# Editing a nanobody against MutS

The starting design is a nanobody whose CDR2 and CDR3 loops rest against a helix and neighbouring loops of its target, the DNA mismatch repair protein MutS from Spirochaetota. Every structure and outcome here is a model's prediction, and no binding has been measured.

Target sequence: MRFSSSGRVRVDEPGVFRIEPGEELDLHHFSPRDAKNLVVDFIDDARAKGLARVRIVHGRGRSVLKSITLAALAAHPAVLSFHDDKANWGATIVHINIDK

Starting nanobody: QVQLVESGGGLVQAGGSLTLSCVASGRTSGLSVMGWFRQAPGKEREFVAAIYLRIGVTNYADSVKGRFTISRDDAKNTVYLQMNSLKPEETAVYYCAARLFGSGFNDPESYDYWGQGTQVTVSS

The two are predicted to dock like this:
């Protein structure tokens, strides 16, 4: 069950369509000390490419990578909102202001 | 448009060292990542190393960690690959690649520009 042609997906309870993120940053390749800079750089690049929605993979639970990621997103002026990826609890979906 | 020109390839004995260079020219201000890939005959192009140009973060294929070092000289728009303790199985054409915007580093399809390659031959 991926996407349907309507605006909502109705798989029993979750009838919401899901739009694939345009780009993904996977932080598990990197040291936590680099995570903040990678997140900021990634959001700046996504905005420049006109990508309104991206995914950041940081790991599940109370990981250090997740904590650093969420703090960087909260501080980034181009980030409109972010939330857990329901399909992957180790990732965060980020909505980016690509207007002006 | 960006042009990439590799140099520094050649013949070296196993255990030896080489330094590859990649000079970027043209409209380079938007580049986010530069990297090195290699392709042995009959094989797919594989990731070797990458550097995020604005922040200096690097990443390496597991097979080369500790032996290869990627670095940059921003004044010369040049990225280097220092290759130490070379093995015969590392004989390949080495390609420089560059990406406009974005964070992908280890997938060849993520890169927008490619050099023509430089041959590295490691004799046993």

Numbering is sequential along each chain, rather than by an antibody scheme. In CDR2, the binder's Tyr52, Ile55 and Val57 cover a hydrophobic patch formed by the target's Phe30 and Leu38, while Arg54 forms salt bridges with the target's Asp41 and Asp45. In CDR3, Phe101 lies against the target's Asp45, Ala48 and Lys49, and Phe105 against its His29 and Phe30.

## Step 1: Ser32Arg, Ile55His, Val57Asn

Problem: What happens with arginine in CDR1 and two polar replacements in CDR2?

Solution: Predicted binding is much weaker, and the model cannot place the variant reliably. Ser32 only grazes the target's Asp45, but Ile55 and Val57 both cover its Leu38. Polar side chains probably suit that hydrophobic surface poorly, though arginine's bulk may contribute. The starting design stays.

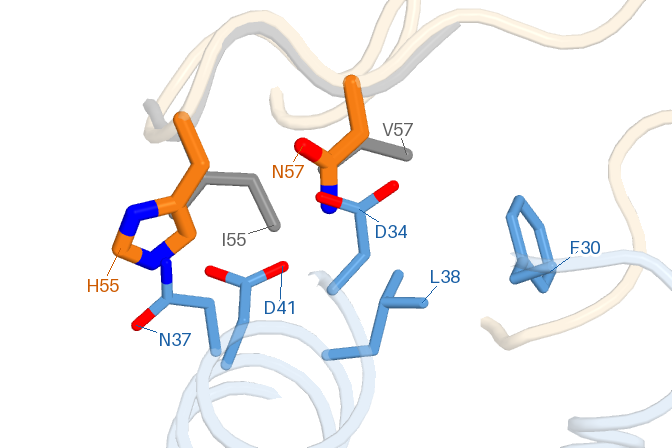
Ile55His and Val57Asn overlaid on the earlier pose near target Phe30, Leu38 and Asp41, with old side chains gray, new ones orange and target residues blue. In every panel, a dashed line is a polar contact in that particular model; the text counts only contacts that most of the models share.

## Step 2: Phe101Asp, Gly102Asn, Asn106His

Problem: How do these three CDR3 edits fare?

Solution: The variant underperforms in silico, with an uncertain pose, and is dropped. Aspartate replaces a packing ring with negative charge near the target's Asp45, which may repel it. Asparagine could also disturb Gly102's backbone hydrogen bond to Asp45. Asn106 hardly meets the target.

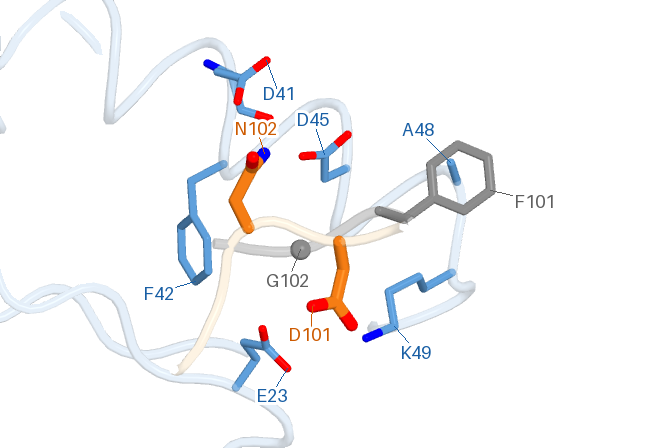
Gly102Asn and Phe101Asp overlaid on the earlier pose near target Asp45, Ala48 and Lys49.

## Step 3: Arg54Phe, Thr58Gly, Phe101Asn

Problem: What if CDR2 gains an aromatic ring and a glycine while CDR3 loses a ring?

Solution: This scores far below the starting design and is discarded. No dependable pose emerges, but phenylalanine cannot reproduce Arg54's salt bridges, and asparagine offers less packing surface than Phe101. Thr58 only brushes the target's Phe30.

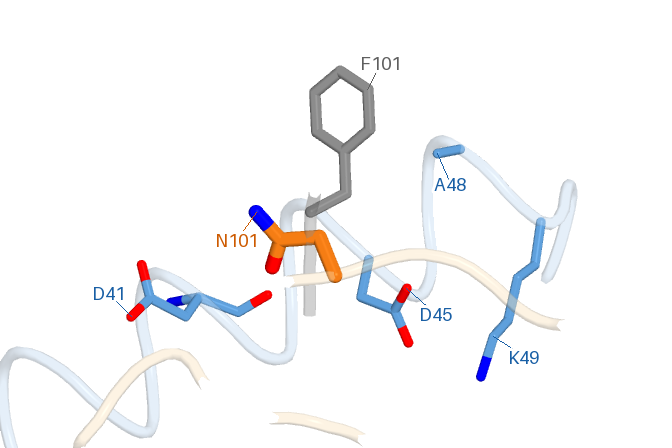
Phe101Asn beside target Asp41, Asp45, Ala48 and Lys49.

## Step 4: Tyr52Phe, Phe101Leu

Problem: What follows from one conservative edit each in CDR2 and CDR3?

Solution: The modelled interaction gets weaker, the placement is doubtful, and neither edit is kept. Leucine may cover the target's helix less well than a flat ring. Tyr52's packing on the target's Phe30 and Leu38 gives no clear reason why its hydroxyl would matter.

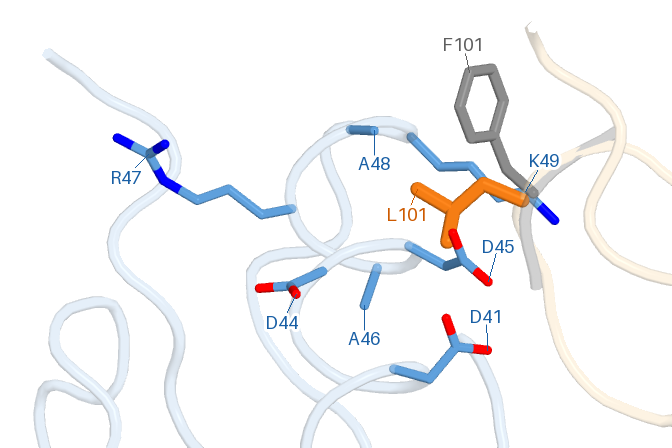
Phe101Leu overlaid on the earlier pose near target Asp45, Ala48 and Lys49.

## Step 5: Phe101Tyr, Gly104Ser

Problem: What do two added hydroxyl groups do in CDR3?

Solution: The variant outperforms the starting design in silico and becomes the best design so far. Tyr101 keeps the same packing partners, the target's Asp45, Ala48 and Lys49. Ser104 lightly touches its Glu23, where glycine had no steady contact. These small differences do not explain the gain, although serine might restrain the loop. Both edits carry forward.

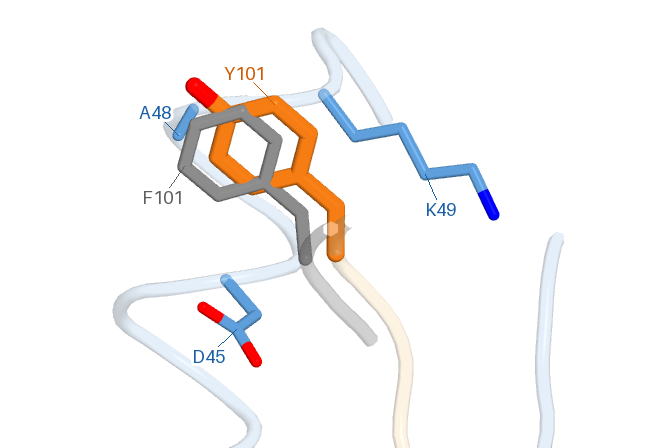
Phe101Tyr beside target Asp45, Ala48 and Lys49.

## Step 6: Gly102Ser, Phe105Tyr

Problem: How does another pair of CDR3 hydroxyls fare?

Solution: Predicted binding is much weaker, with no settled pose, so both edits are dropped. In the step 5 design, Gly102 only skims the target's Glu23 and Asp45, whereas Phe105 packs against its His29 and Phe30. A hydroxyl might crowd that ring contact, but either edit could be responsible.

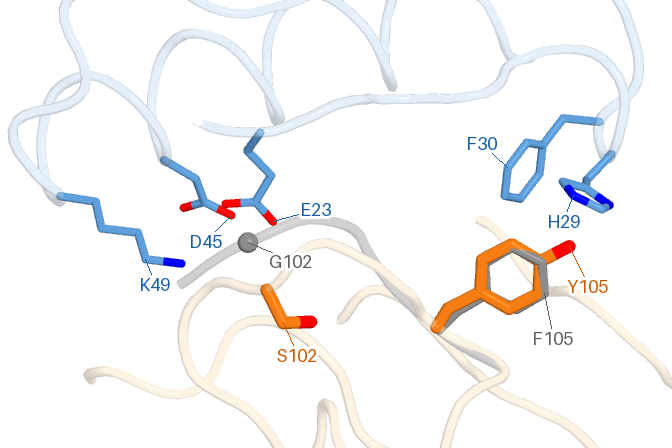
Phe105Tyr and Gly102Ser overlaid on the earlier pose near target His29, Phe30 and Asp45.

## Step 7: Tyr101Phe, Phe105Tyr

Problem: What if the two aromatic CDR3 residues trade identities?

Solution: The swap greatly underperforms in silico, lacks a reliable pose and is set aside. Phe101 packs against the target's helix in the starting design, so suspicion falls more on Tyr105, shared with step 6.

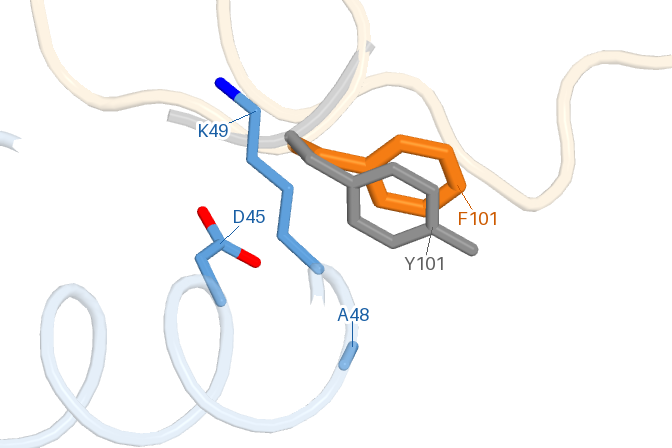
Tyr101Phe overlaid on the earlier pose near target Asp45, Ala48 and Lys49.

## Step 8: Val57Ile, Thr58Asn

Problem: How do slightly larger side chains fare at these CDR2 positions?

Solution: The variant scores below the best design so far and is not kept. Val57 sits against the target's Phe30, Asp34 and Leu38, where an extra carbon may not fit. With the new pose uncertain, an effect from the peripheral position 58 remains possible.

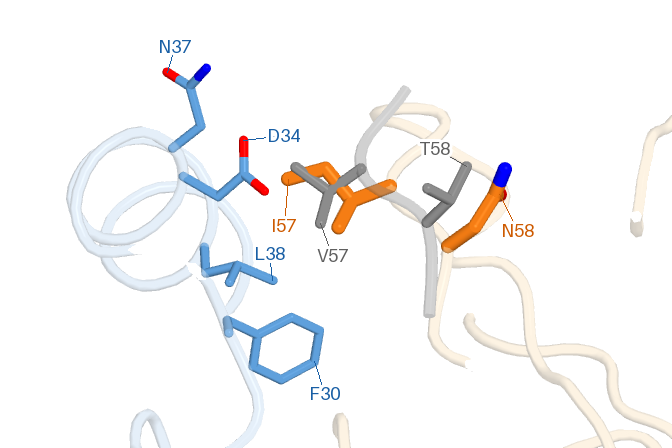
Val57Ile and Thr58Asn beside target Phe30, Asp34, Asn37 and Leu38.

## Step 9: Tyr101Phe, Gly102Ser, Phe105Tyr

Problem: What happens when the edits of steps 6 and 7 are combined?

Solution: The modelled interaction gets much weaker, no trustworthy pose appears, and the combination is dropped. All three variants share Tyr105, which suggests that the target's His29 and Phe30 prefer an unsubstituted ring, though that edit is never tested alone.

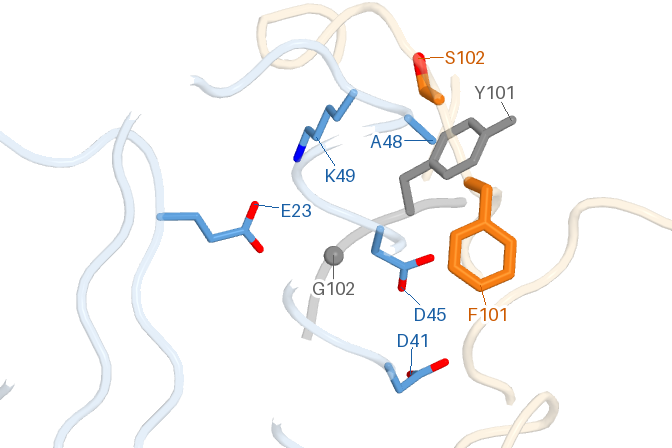
Tyr101Phe and Gly102Ser overlaid on the earlier pose near target Glu23, Asp45 and Lys49.

## Step 10: Arg54Tyr, Tyr101Gln, Gly102His

Problem: How does tyrosine in CDR2 fare with glutamine and histidine in CDR3?

Solution: It scores far below the step 5 design, which stays. The pose is unresolved, but all three edits affect the region around the target's Asp45: a salt bridge is removed, a packing ring is lost, and histidine adds bulk where glycine had none.

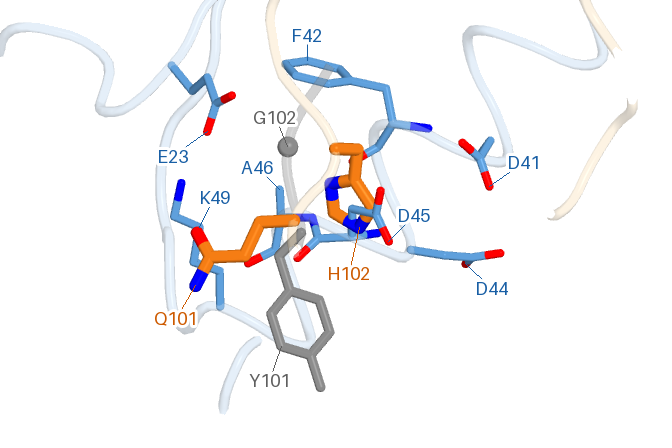
Gly102His and Tyr101Gln overlaid on the earlier pose near target Glu23, Asp45 and Lys49.

## Step 11: Tyr101Leu, Ser103Leu

Problem: What do two leucines do in CDR3?

Solution: Predicted binding is far weaker, the placement is unclear, and both are discarded. Ser103 packs on the target's Leu25 and Phe42 and hydrogen-bonds to its Glu23 and the backbone of Glu24. Leucine lacks the hydroxyl and may be too large there. Position 101 also loses its ring.

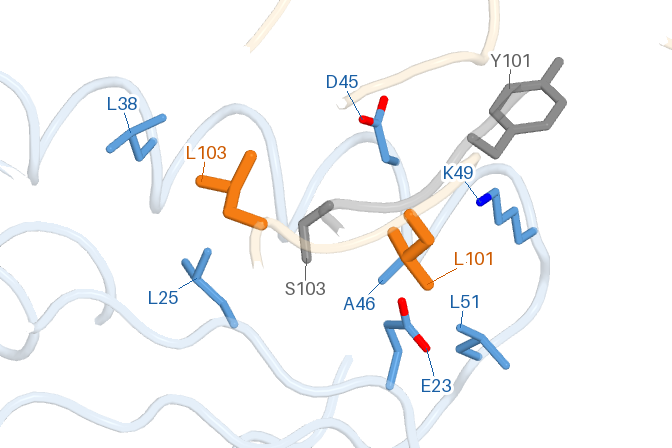
Ser103Leu and Tyr101Leu beside target Glu23, Leu25, Asp45 and Lys49.

## Step 12: Val57Asn, Asn59Phe

Problem: What if one CDR2 position turns polar and another hydrophobic?

Solution: The pair underperforms heavily in silico and is dropped without a credible pose. Asn59 hydrogen-bonds to the backbone of the target's His29, which a phenylalanine side chain cannot do. Asn57, as in step 1, probably suits the hydrophobic patch poorly.

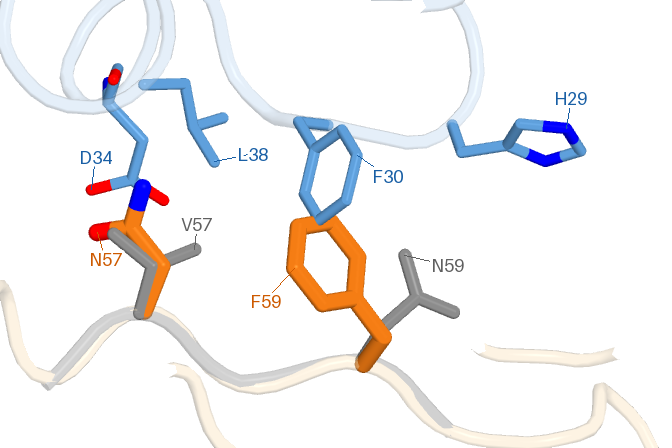
Val57Asn and Asn59Phe overlaid on the earlier pose near target His29, Phe30 and Leu38.

## Step 13: Arg99Asp, Ser103Ile, Ser104Pro

Problem: How does CDR3 respond to a charge reversal, an isoleucine and a proline?

Solution: The modelled interaction gets far weaker, with no firm pose, and nothing carries forward. Arg99 forms a salt bridge with the target's Glu23, which aspartate would be expected to repel. Isoleucine removes Ser103's hydroxyl, and proline may distort the loop.

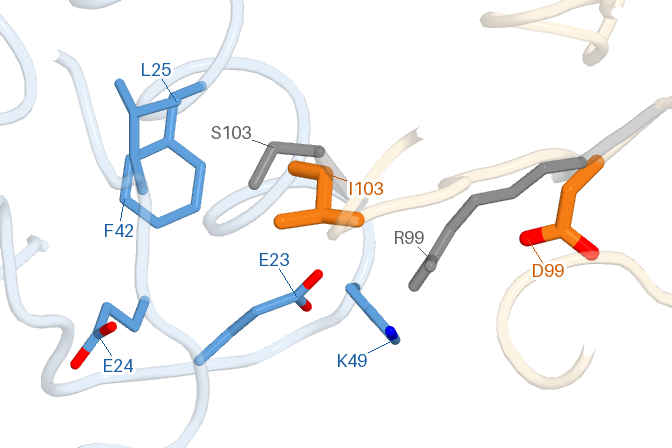
Ser103Ile and Arg99Asp overlaid on the earlier pose near target Glu23, Leu25 and Phe42.

## Step 14: Arg54Glu, Tyr101Phe

Problem: What follows a CDR2 charge reversal paired with phenylalanine's return in CDR3?

Solution: The variant scores far below the best design so far and is discarded. Its pose is unreliable, but glutamate facing the target's Asp41 and Asp45 probably turns attraction into repulsion, a more drastic change than losing Tyr101's hydroxyl.

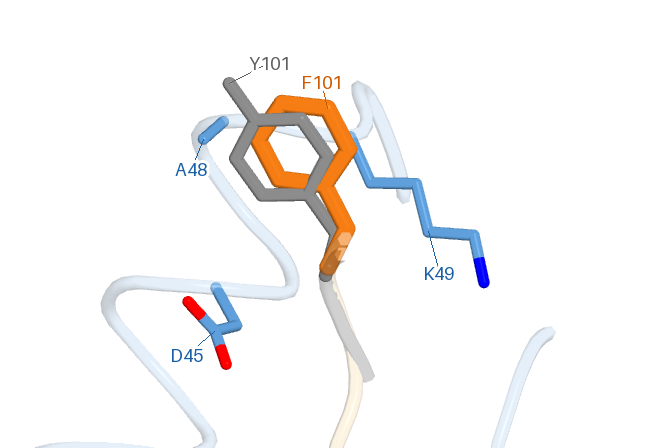
Tyr101Phe overlaid on the earlier pose near target Asp45, Ala48 and Lys49.

## Step 15: Arg54Tyr, Asn106Leu

Problem: How does tyrosine in CDR2 fare alongside leucine in CDR3?

Solution: Predicted binding is much weaker, the model settles on no pose, and step 5's design stays. Asn106 scarcely reaches the target's His29, so Arg54's lost salt bridges are the likelier cause, consistent with steps 3, 10 and 14.

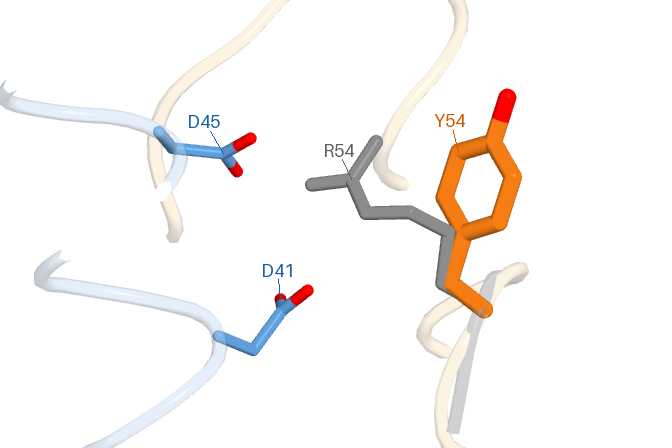
Arg54Tyr overlaid on the earlier pose near target Asp41 and Asp45.

## Step 16: Arg99Lys, Tyr101Phe, Gly102Ser

Problem: What do these three modest CDR3 edits do together?

Solution: The variant greatly outperforms the step 5 design in silico and replaces it. Lys99 has no steady target contact, giving up arginine's salt bridge to Glu23 but also its closeness to the like-charged Lys49. The ring at 101 shifts to the target's Phe42, Asp45, Ala46 and Leu51, a more hydrophobic site. Ser102 hydrogen-bonds to Asp45 through both backbone and side chain.

In CDR1, the binder's Gly30 gains a backbone hydrogen bond to the target's Lys49, and Ser32 bonds to Asp45 and Lys49. Ser103 loses its bond to the target's Glu24 backbone. The gain probably reflects this whole rearrangement. Step 9 also has Phe101 and Ser102, but with Arg99 and Tyr105, so their value appears to depend on their neighbours.

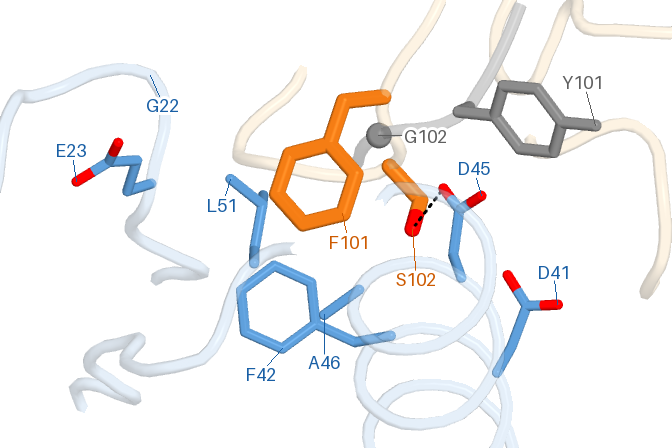
Tyr101Phe and Gly102Ser beside target Phe42, Asp45, Ala46 and Leu51.

## Step 17: Ile55Val, Ser102Gly

Problem: What happens when one side chain shrinks in CDR2 and another in CDR3?

Solution: The modelled interaction gets much weaker, and both edits are dropped. Val55 still packs on the target's Asn37 and Asp41 but no longer reaches Leu38. Gly102 loses the bonds to Asp45 and only grazes the target's Gly22, Glu24 and Phe42.

The binder's Ser32 and Ser104 also lose hydrogen bonds, while Phe101 gains contact with the target's Lys49 and Ser103 regains its Glu24 bond. Ser102 may hold the rearranged loop in place, but its effect cannot be separated from the lost packing at 55.

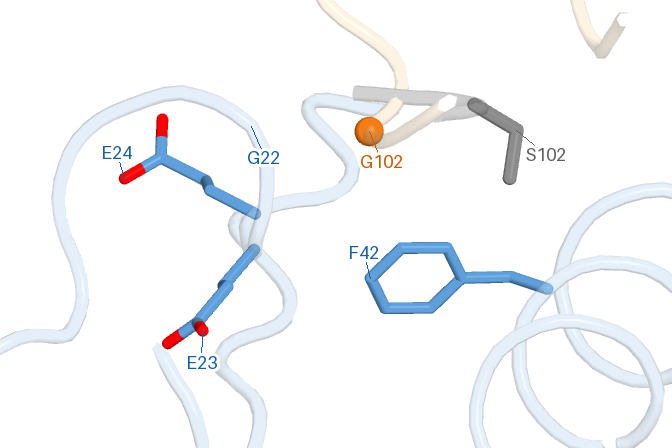
Ser102Gly, with the old binder overlaid on the new pose, near target Gly22, Glu24 and Phe42.

## What this target wants from a binder

The best design overall comes from step 16. It differs from the start by Arg99Lys, Gly102Ser and Gly104Ser, with a confidently modelled interface and much stronger predicted binding.

Final nanobody: QVQLVESGGGLVQAGGSLTLSCVASGRTSGLSVMGWFRQAPGKEREFVAAIYLRIGVTNYADSVKGRFTISRDDAKNTVYLQMNSLKPEETAVYYCAAKLFSSSFNDPESYDYWGQGTQVTVSS

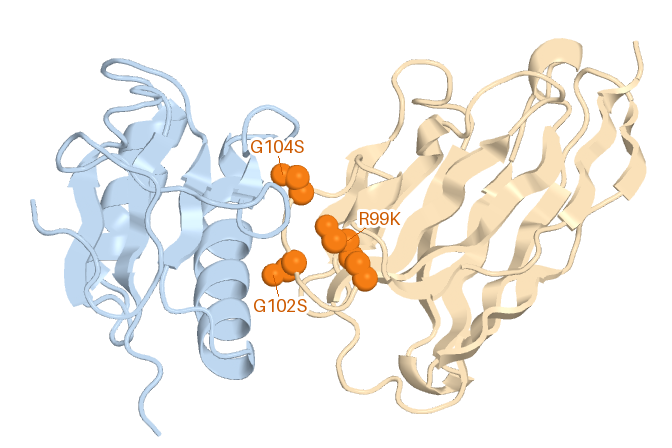
The final complex, with the target pale blue, the binder pale orange and side chains that differ from the start as orange spheres.

In CDR2, the predictions favor Arg54's positive charge opposite the target's Asp41 and Asp45. They favor Tyr52, Ile55 and Val57 as a close-fitting hydrophobic cover for its Phe30 and Leu38, with Asn59 bonding to its His29 backbone.

In CDR3, they favor phenylalanine at 101 against the target's Phe42 and Leu51, alongside Lys99, and at 105 against its His29 and Phe30. Small polar serines suit 102 to 104, bonding to the target's Asp45, Gly22, Glu24 and Asp26. CDR1's Ser32 adds bonds to Asp45 and Lys49.

The predictions argue against removing the charge at 54, polar or resized side chains at 55 and 57, nonaromatic residues at 101, bulk at 102 or 103, and tyrosine at 105. Because every step combines edits, each preference for a single position remains an inference.